# Fitting a nanobody to a heme-binding protein

A phenylalanine sits in the loop at the tail of our target, a heme-binding protein from Saprospirales. That loop, together with nearby helices, strands and other loops, forms the site for a 119-residue nanobody.

Target sequence: MKNILFLFLLILICINAGKAQETQPTFDLTLQGANQIMAAAVQYATSHHAPGAAITIVDDAGTMVLMQRMDGTFLISSEISYHKAQSAALFRFPTSKLEDNINNGRFALLSTGETSLKGGIPIVYHNNVIGAIGVSGAATADQDVEIATAGLTAAFLNEQ

Starting nanobody: QVQLVESGGGLVQPGGSLRLSCAASGSVSSFLVAGWYRQAPGEQRESVASMTSKGSTLYADSVKGRFTISRDNAKNTVALQMNSLKPEDTAVYYCHAYDEDGWRLRDYWGQGTQVTVSS

A model of the two together, with the target as the first chain:
């Protein structure tokens, strides 16, 4: 009994002996994943009668993977949706958090130079940010967030 | 931290019903998206149903009209009502959710509950 417990403790210690590594594996958002997210976001915008939407999906470095602008959407929305997605990817959290903190008096966040408008949301897979979605040009900023959030429902339809 | 625990799985005959429940520790009312995945032996894990914090839902085509996802904020639970069950629905069912944790968005997985549809 005591020797078996001691052996299990030694195995646990050895398992926990980590090493510094020069690289680590990560996950990449594929075009198929981006298309699934896009389709769900567009379906939500259409079924909830958004007057428009520009939707951008970026990778974890904030580089564009896919963008769609629905007909009738304000022209600037394509660029704004891209910037919202970039900010969400680079900050690794929803841009709603940036906007809310600025509105609550943390004006120093403006000095980051990143877009702080709500409507950008990271795409997360097993606690890894693999990309982000940004939405602009809906009826309200809250509807931008709703469209982006609906996109996430289709992020991993066939999870590996 | 948030932990997800599934319950309600079991053995049921074809045409039967089951209700899965996913209990969350901590603040569940802040979940951005919550949903259910399933994995049959030798298959990929597939999305079954998901729901946003605003109540928008997405269902797999194979379960539309038979399964209903719901949320009970008072009990901090996410549920899947499964009606008209078929042998093809046999799988381990996993709860999955997105939640904000400080200045991070994280996802969480439950440990799974077995559903078996058999005579």
């Amino acid at each position: 009994m005591k020797n078996i417990l001691f052996l299990f403790l030694l195995i646990l210690i050895c398992i926990n002996a980590g090493k510094a590594q020069e690289t680590q594996p990560t996950f990449d958002l594929t075009l198929q994943g981006a298309n699934q997210i896009m389709a769900a976001a567009v379906q939500y915008a259409t079924s909830h009668h958004a007057p428009g939407a520009a939707i951008t999906i970026v990778d974890d470095a904030g580089t564009m993977v896919l963008m769609q602008r629905m007909d009738g959407t304000f022209l600037i929305s394509s660029e704004i949706s891209y910037h919202k997605a970039q900010s969400a990817a680079l900050f690794r959290f929803p841009t709603s958090k940036l906007e809310d903190n600025i509105n609550n008096g943390r004006f120093a966040l403006l000095s980051t130079g990143e877009t702080s408008l709500k409507g950008g949301i990271p795409i997360v897979y097993h606690n890894n940010v693999i990309g982000a979605i940004g939405v602009s040009g809906a009826a309200t900023a809250d509807q931008d967030v709703e469209i982006a959030t609906a996109g996430l429902t289709a992020a991993f339809l066939n999870e590996q | 931290q948030v932990q997800l625990v599934e319950s309600g799985g079991g053995l049921v005959q074809p045409g039967g019903s089951l209700r899965l429940s996913c209990a969350a520790s901590g603040s569940v009312s802040s979940f951005l998206v919550a949903g259910w995945y399933r994995q049959a032996p030798g298959e990929q894990r597939e999305s079954v149903a998901s729901m946003t914090s605003k109540g928008s839902t997405l269902y797999a085509d194979s379960v539309k009209g038979r399964f209903t996802i719901s949320r009970d904020n008072a009990k901090n639970t996410v549920a899947l009502q499964m009606n008209s069950l078929k042998p093809e629905d046999t799988a381990v069912y996993y709860c999955h959710a997105y939640d904000e944790d400080g200045w991070r968005l994280r996802d969480y997985w439950g440990q799974g509950t077995q559903v078996t549809v058999s005579s």

Numbering runs sequentially along each chain, without an antibody scheme. All structures and outcomes here come from a computer model, and none is measured.

The nanobody starts with CDR1 and CDR2 against the target's helix around Thr153, CDR3 reaching from target Lys97 to Asn127, and its framework along the tail that carries Phe156. Each round tests mutations together on the best design so far, and they are kept only if the prediction improves.

## Round 1: L58P and Y98R

With L58P and Y98R, the nanobody is far less likely to bind, by the model. Originally, CDR2's Leu58 rests against target Thr153 and Ala154, while CDR3's Tyr98 touches target Val124 and hydrogen-bonds to its backbone. The variant cannot be placed reliably, so its contacts are unknown. Proline may strain the backbone, and arginine may suit the nonpolar valine poorly.

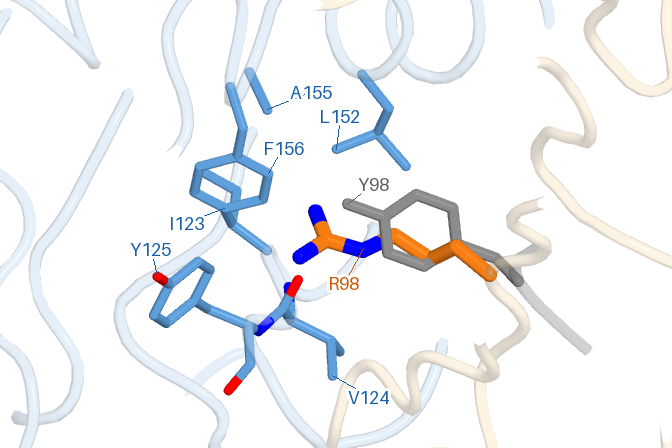
Y98R laid onto the earlier pose near target Val124 and Phe156, with the old side chain gray, the new one orange and target residues blue. The close-ups each come from a single predicted structure, whose polar contacts are dashed; the description keeps to bonds found in a majority of the models.

## Round 2: L32Q and D107N

L32Q with D107N is predicted to bind much worse. In the starting design, CDR1's Leu32 lies against target Ile121 and Thr149, and CDR3's Asp107 hydrogen-bonds to the backbone of target His126 and Asn127. Again no dependable pose emerges. Glutamine makes a greasy contact polar, and asparagine removes a charge well suited to backbone NH groups; either could matter.

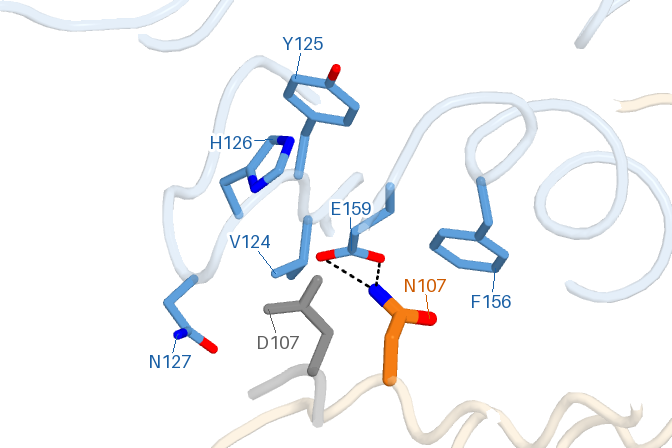
D107N beside target Val124, His126 and Asn127.

## Round 3: L32Y and G102M

The pairing of L32Y and G102M is far inferior by the score. The binder's Tyr32 leaves target Ile121 and Thr149 for Pro94, and Met102 loses the hydrogen bond that the glycine backbone makes to target Lys97. Framework bonds to the target's tail also disappear, suggesting that the extra bulk disturbs distant parts of the interface.

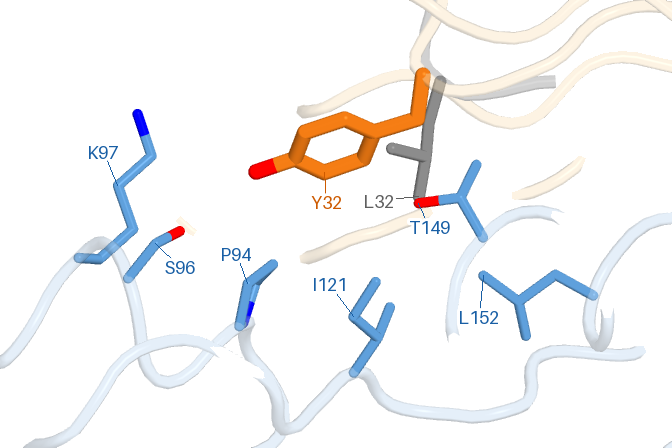
L32Y among target Pro94, Ile121 and Thr149.

## Round 4: V33H and K54Q

V33H and K54Q give a design predicted to bind much more weakly. In CDR1, His33 meets target Thr149 where valine meets Thr153. In CDR2, Gln54 gives up lysine's contact with target Glu146 and only grazes Asp142. Framework Tyr37 also lets go of target Phe156. Histidine may be too large to sit against the helix as valine does.

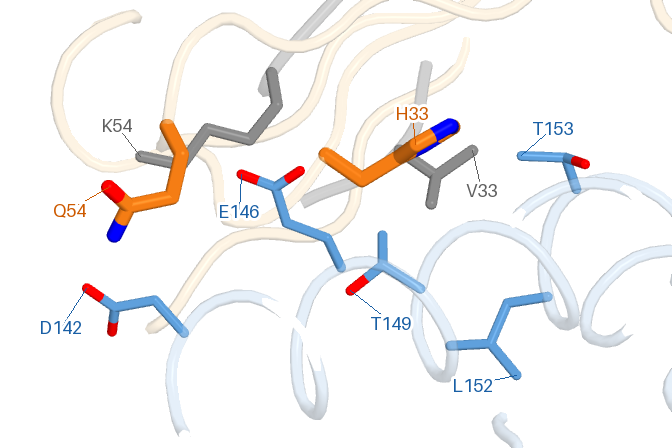
V33H and K54Q near target Asp142, Glu146, Thr149 and Thr153.

## Round 5: S50T and K54E

By the model, S50T plus K54E makes binding far less likely. The binder's Thr50 keeps serine's contact with target Thr153, but Glu54 lands near target Asp142, where the negative charges could repel. The nanobody settles differently, and its Tyr37 loses the bond to target Phe156.

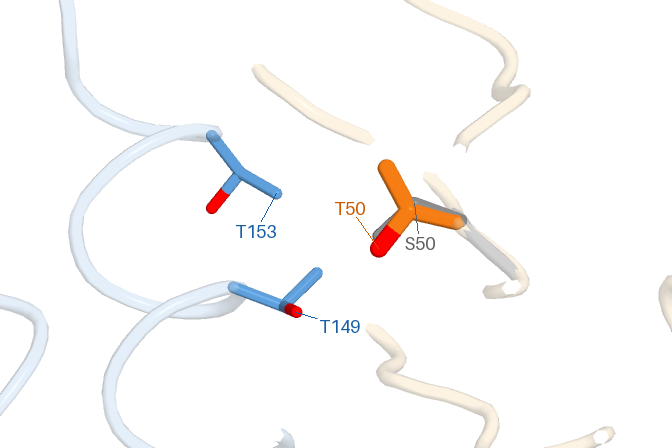
S50T near target Thr149 and Thr153, with the old binder laid onto the new pose.

## Round 6: G102V and L105I

The design carrying G102V and L105I is predicted to bind far worse. CDR3's Ile105 touches target Pro122 and Val124 just as leucine does, whereas Val102 merely brushes target Lys97, without glycine's backbone bond. Glycine permits loop shapes that other residues resist, which may matter here, although the isoleucine cannot be cleared.

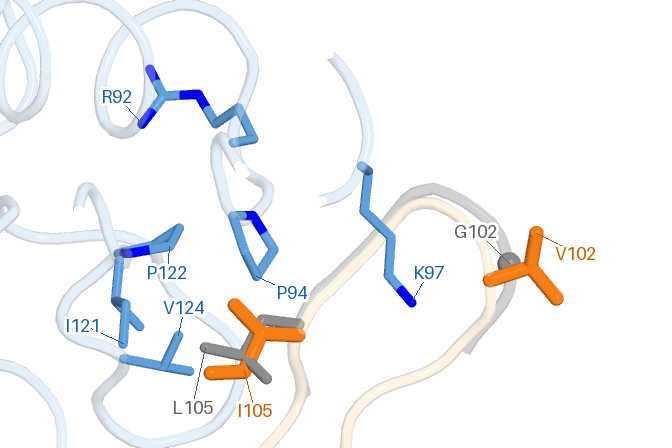
G102V and L105I near target Lys97, Pro122 and Val124.

## Round 7: T52I and K54R

T52I with K54R is inferior by the score, despite some attractive new contacts. The binder's Ile52 extends threonine's contact with target Thr149 to Tyr44 and Glu146, and Arg54 forms a salt bridge with target Asp142. However, binder Leu32 and Val33 lose their original helix contacts at Thr149 and Thr153, and Tyr37 loses its bond to target Phe156. Local gains apparently fail to pay for those losses.

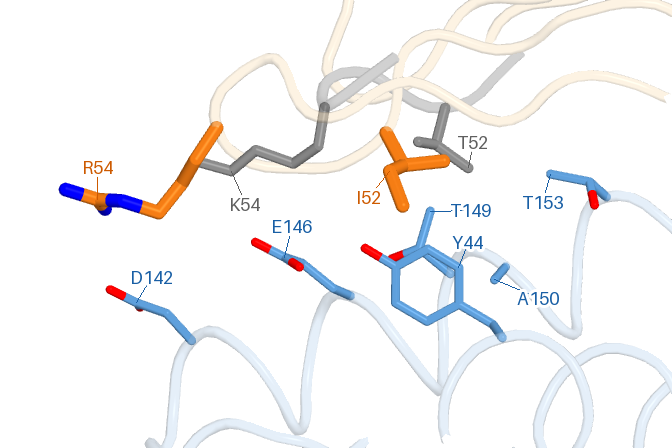
T52I and K54R beside target Tyr44, Asp142, Glu146 and Thr149.

## Round 8: S50D and Y98F

S50D and Y98F leave the nanobody much less likely to bind, by the model, which finds no trustworthy placement for it. Aspartate puts a charge where the binder's Ser50 meets target Thr153. Phenylalanine keeps the ring of binder Tyr98 but lacks the hydroxyl needed for its bond to target Val124. Either change could be costly.

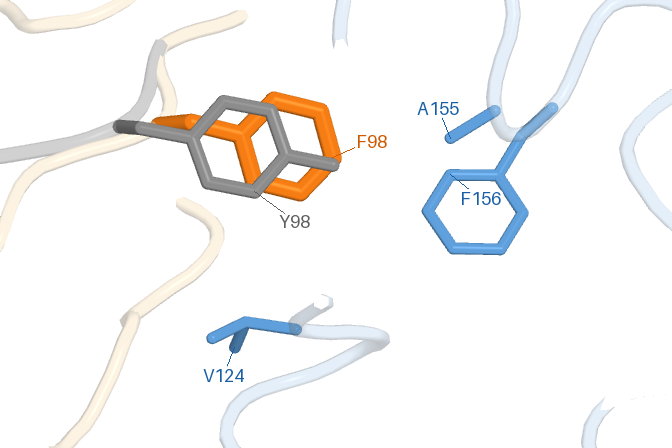
Y98F laid onto the earlier pose near target Val124, Ala155 and Phe156.

## Round 9: G102D and D107I

Weaker binding is predicted for G102D with D107I. The binder's Asp102 hardly reaches target Lys97, despite their opposite charges, and glycine's backbone bond is gone. Binder Ile107 touches target Val124 and still bonds to Asn127 through its own backbone, but a hydrocarbon side chain cannot replace aspartate's hydrogen bonds.

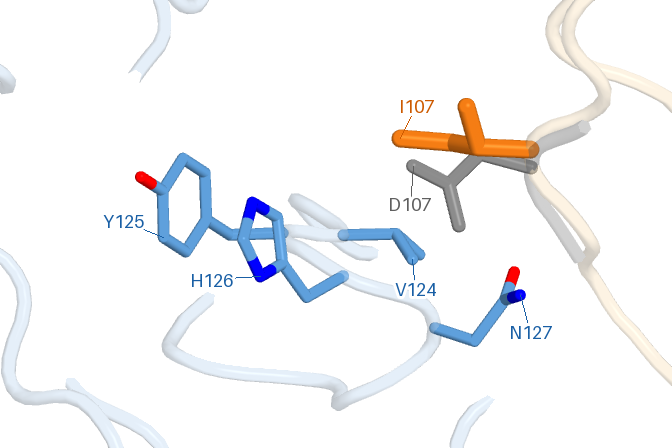
D107I beside target Val124, His126 and Asn127.

## Round 10: S50Y and Y98V

S50Y combined with Y98V is far inferior by the score. The binder's Tyr50 stays on target Thr153 and gains a hydrogen bond to Asn158, while Val98 trades target Val124 for Leu152. The nanobody moves, breaking framework bonds to target Phe156 and Glu159. The new bond seems poor compensation.

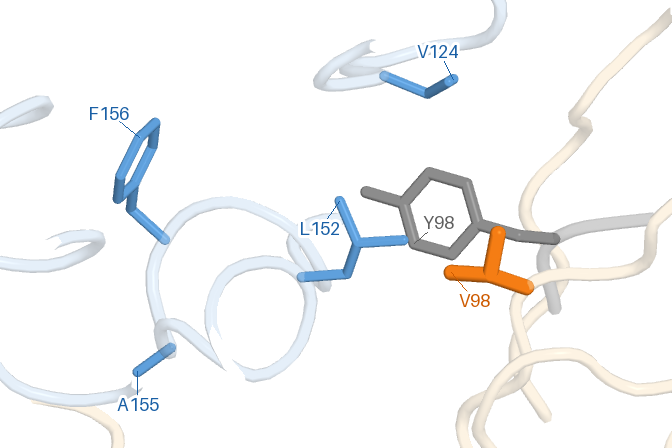
Y98V among target Val124, Leu152 and Phe156.

## Round 11: E100R and G102R

With E100R and G102R, binding is predicted to be much weaker. CDR3's Arg100 loses glutamate's contact with target Pro94 and finds no lasting partner. Arg102 retains the backbone bond to target Lys97, so that bond alone is not enough. Added positive charge near the lysine is a plausible penalty.

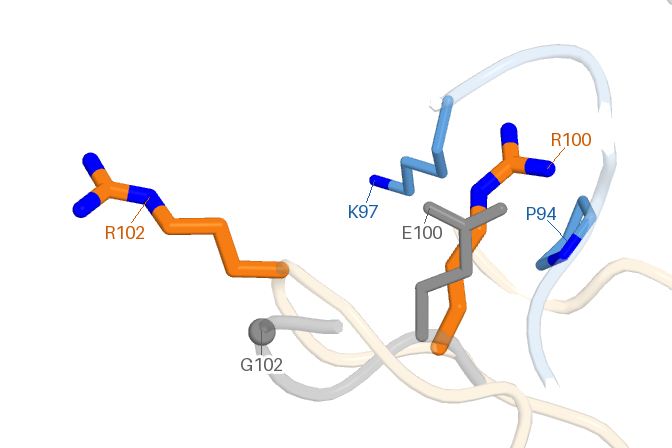
E100R and G102R near target Pro94 and Lys97.

## Round 12: S50V and Y98R

The model makes the S50V and Y98R variant far less likely to bind, and leaves its pose uncertain. The binder gives up a small polar residue against target Thr153 and an aromatic one against Val124. Both designs containing Y98R lack a reliable pose, which casts suspicion on the arginine without isolating it.

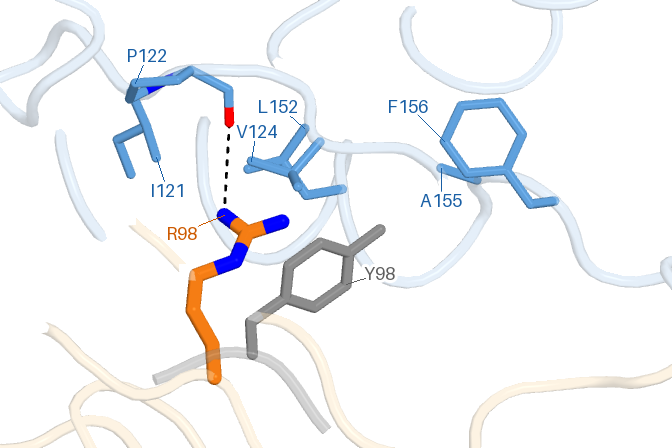
Y98R among target Pro122, Val124, Leu152 and Phe156.

## Round 13: S56A and D107F

S56A with D107F is predicted to bind far worse, so the starting nanobody remains the best design so far. CDR2's Ala56 preserves serine's contact with target Tyr44. Binder Phe107, however, turns to target Phe156 and abandons the bonds to His126 and Asn127. An aromatic contact appears to be a poor substitute for that polar anchor.

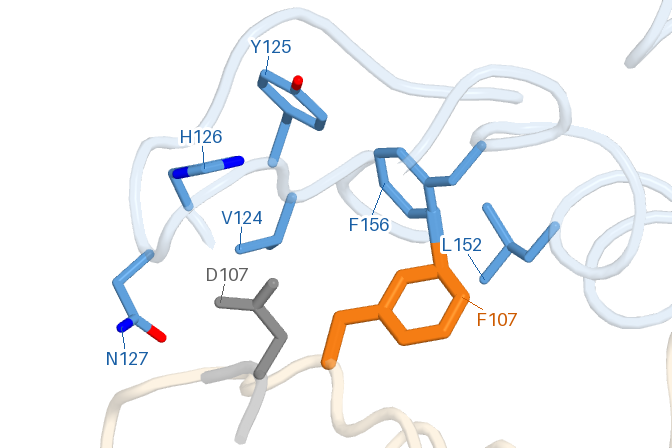
D107F near target His126, Asn127 and Phe156.

## Round 14: S56A and L58Y

S56A paired with L58Y is predicted to bind more tightly, and both mutations are carried forward. The binder's Ala56 again touches target Tyr44. Tyr58 exchanges leucine's contacts at target Thr153 and Ala154 for Leu157, while binder Ser50 slips off Thr153. The broad ring may cover the tail's leucine well, though the alanine could also contribute.

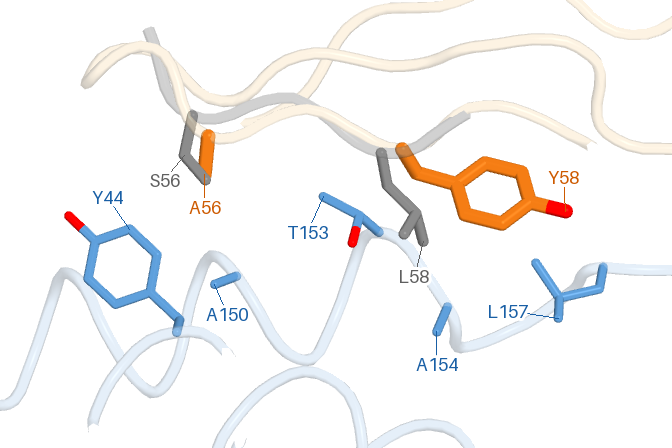
S56A and L58Y near target Tyr44, Thr153 and Leu157.

## Round 15: Y58D and D107A

Against the new best design so far, Y58D with D107A is far inferior by the score, and both are discarded. The binder's Asp58 leaves target Leu157 for Tyr44 and His48, and Ala107 keeps none of aspartate's hold on target His126 and Asn127. The nanobody repositions, plausibly because both CDR2 and CDR3 lose a foothold.

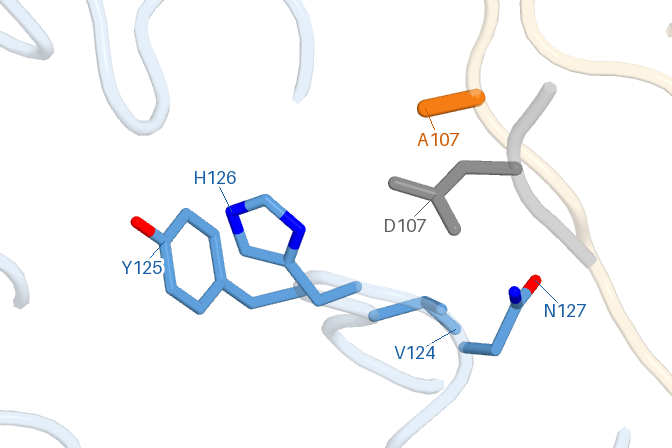
D107A beside target Val124, His126 and Asn127.

## Round 16: T52S and K54G

T52S and K54G make binding more likely, by the model, and join the best design so far. The binder's Ser52 still touches target Thr149, while Gly54 gives up target Glu146 and skims Tyr44. Elsewhere, binder Val33, Ala56 and Tyr58 gain contacts with target Leu152, Ala150 and Thr153, respectively. Smaller side chains may let the nanobody nestle closer to the helix.

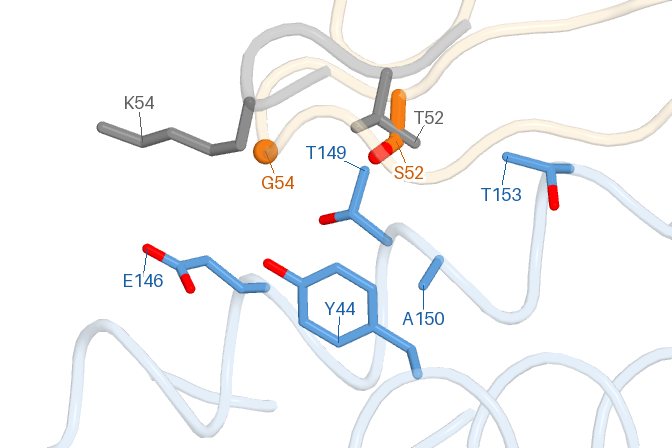
T52S and K54G near target Tyr44, Glu146 and Thr149.

## Round 17: D99A and D107E

D99A with D107E is predicted to bind better, and both are kept. Binder position 99 has no persistent target contact before or after. Glu107 preserves aspartate's bonds to target His126 and Asn127, but no longer rests against Val124 and lies near the negatively charged target Glu159. The contacts do not explain the gain, though the retained carboxylate may be why this replacement is tolerated.

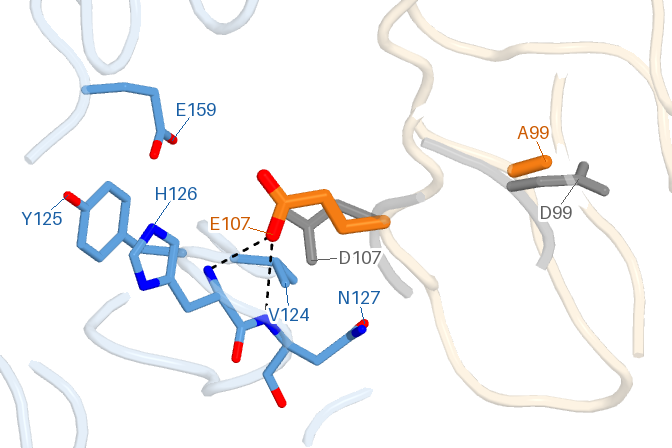
D99A and D107E with target His126, Asn127 and Glu159.

## The resulting nanobody

The best design overall carries T52S, K54G, S56A, L58Y, D99A and D107E. It is predicted to bind far better than the start, with a confidently modelled interface.

Final sequence: QVQLVESGGGLVQPGGSLRLSCAASGSVSSFLVAGWYRQAPGEQRESVASMSSGGATYYADSVKGRFTISRDNAKNTVALQMNSLKPEDTAVYYCHAYAEDGWRLREYWGQGTQVTVSS

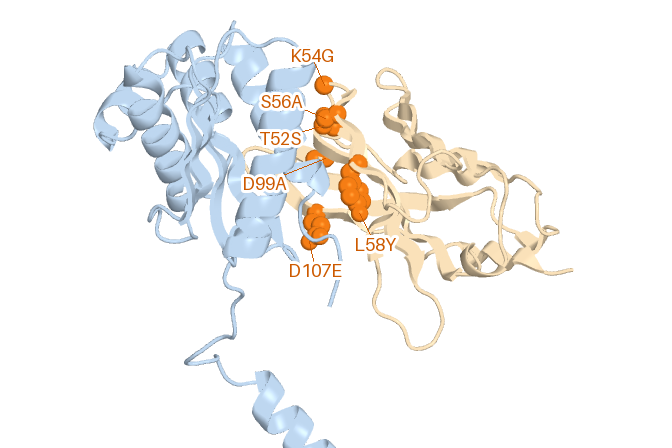
The final complex, with the target pale blue, the binder pale orange and side chains that differ from the start as orange spheres.

## What this target wants

Because mutations come in pairs, preferences at single positions are inferences. In CDR3, the predictions favor a carboxylate at 107 for the backbone of target His126 and Asn127, and tyrosine at 98 for Val124. Near target Lys97, they favor glycine at 102 and glutamate at 100, which forms a salt bridge in the final model. The binder's Trp103, never varied, also lies against that lysine.

Along the target's helix, the predictions favor nonpolar Leu32 and Val33 in CDR1 and small residues at CDR2 positions 50, 52, 54 and 56, with Tyr58 reaching target Leu157. Framework Tyr37, Arg45 and Ser47 hold the backbone of the target's tail, a grip that loosens in many poorer variants.

The changes to avoid, by these predictions, are added bulk in CDR1 or at binder positions 50 and 52, replacement of Tyr98 or Gly102, a neutral residue at 107, and charge that clashes with target Lys97 or Asp142.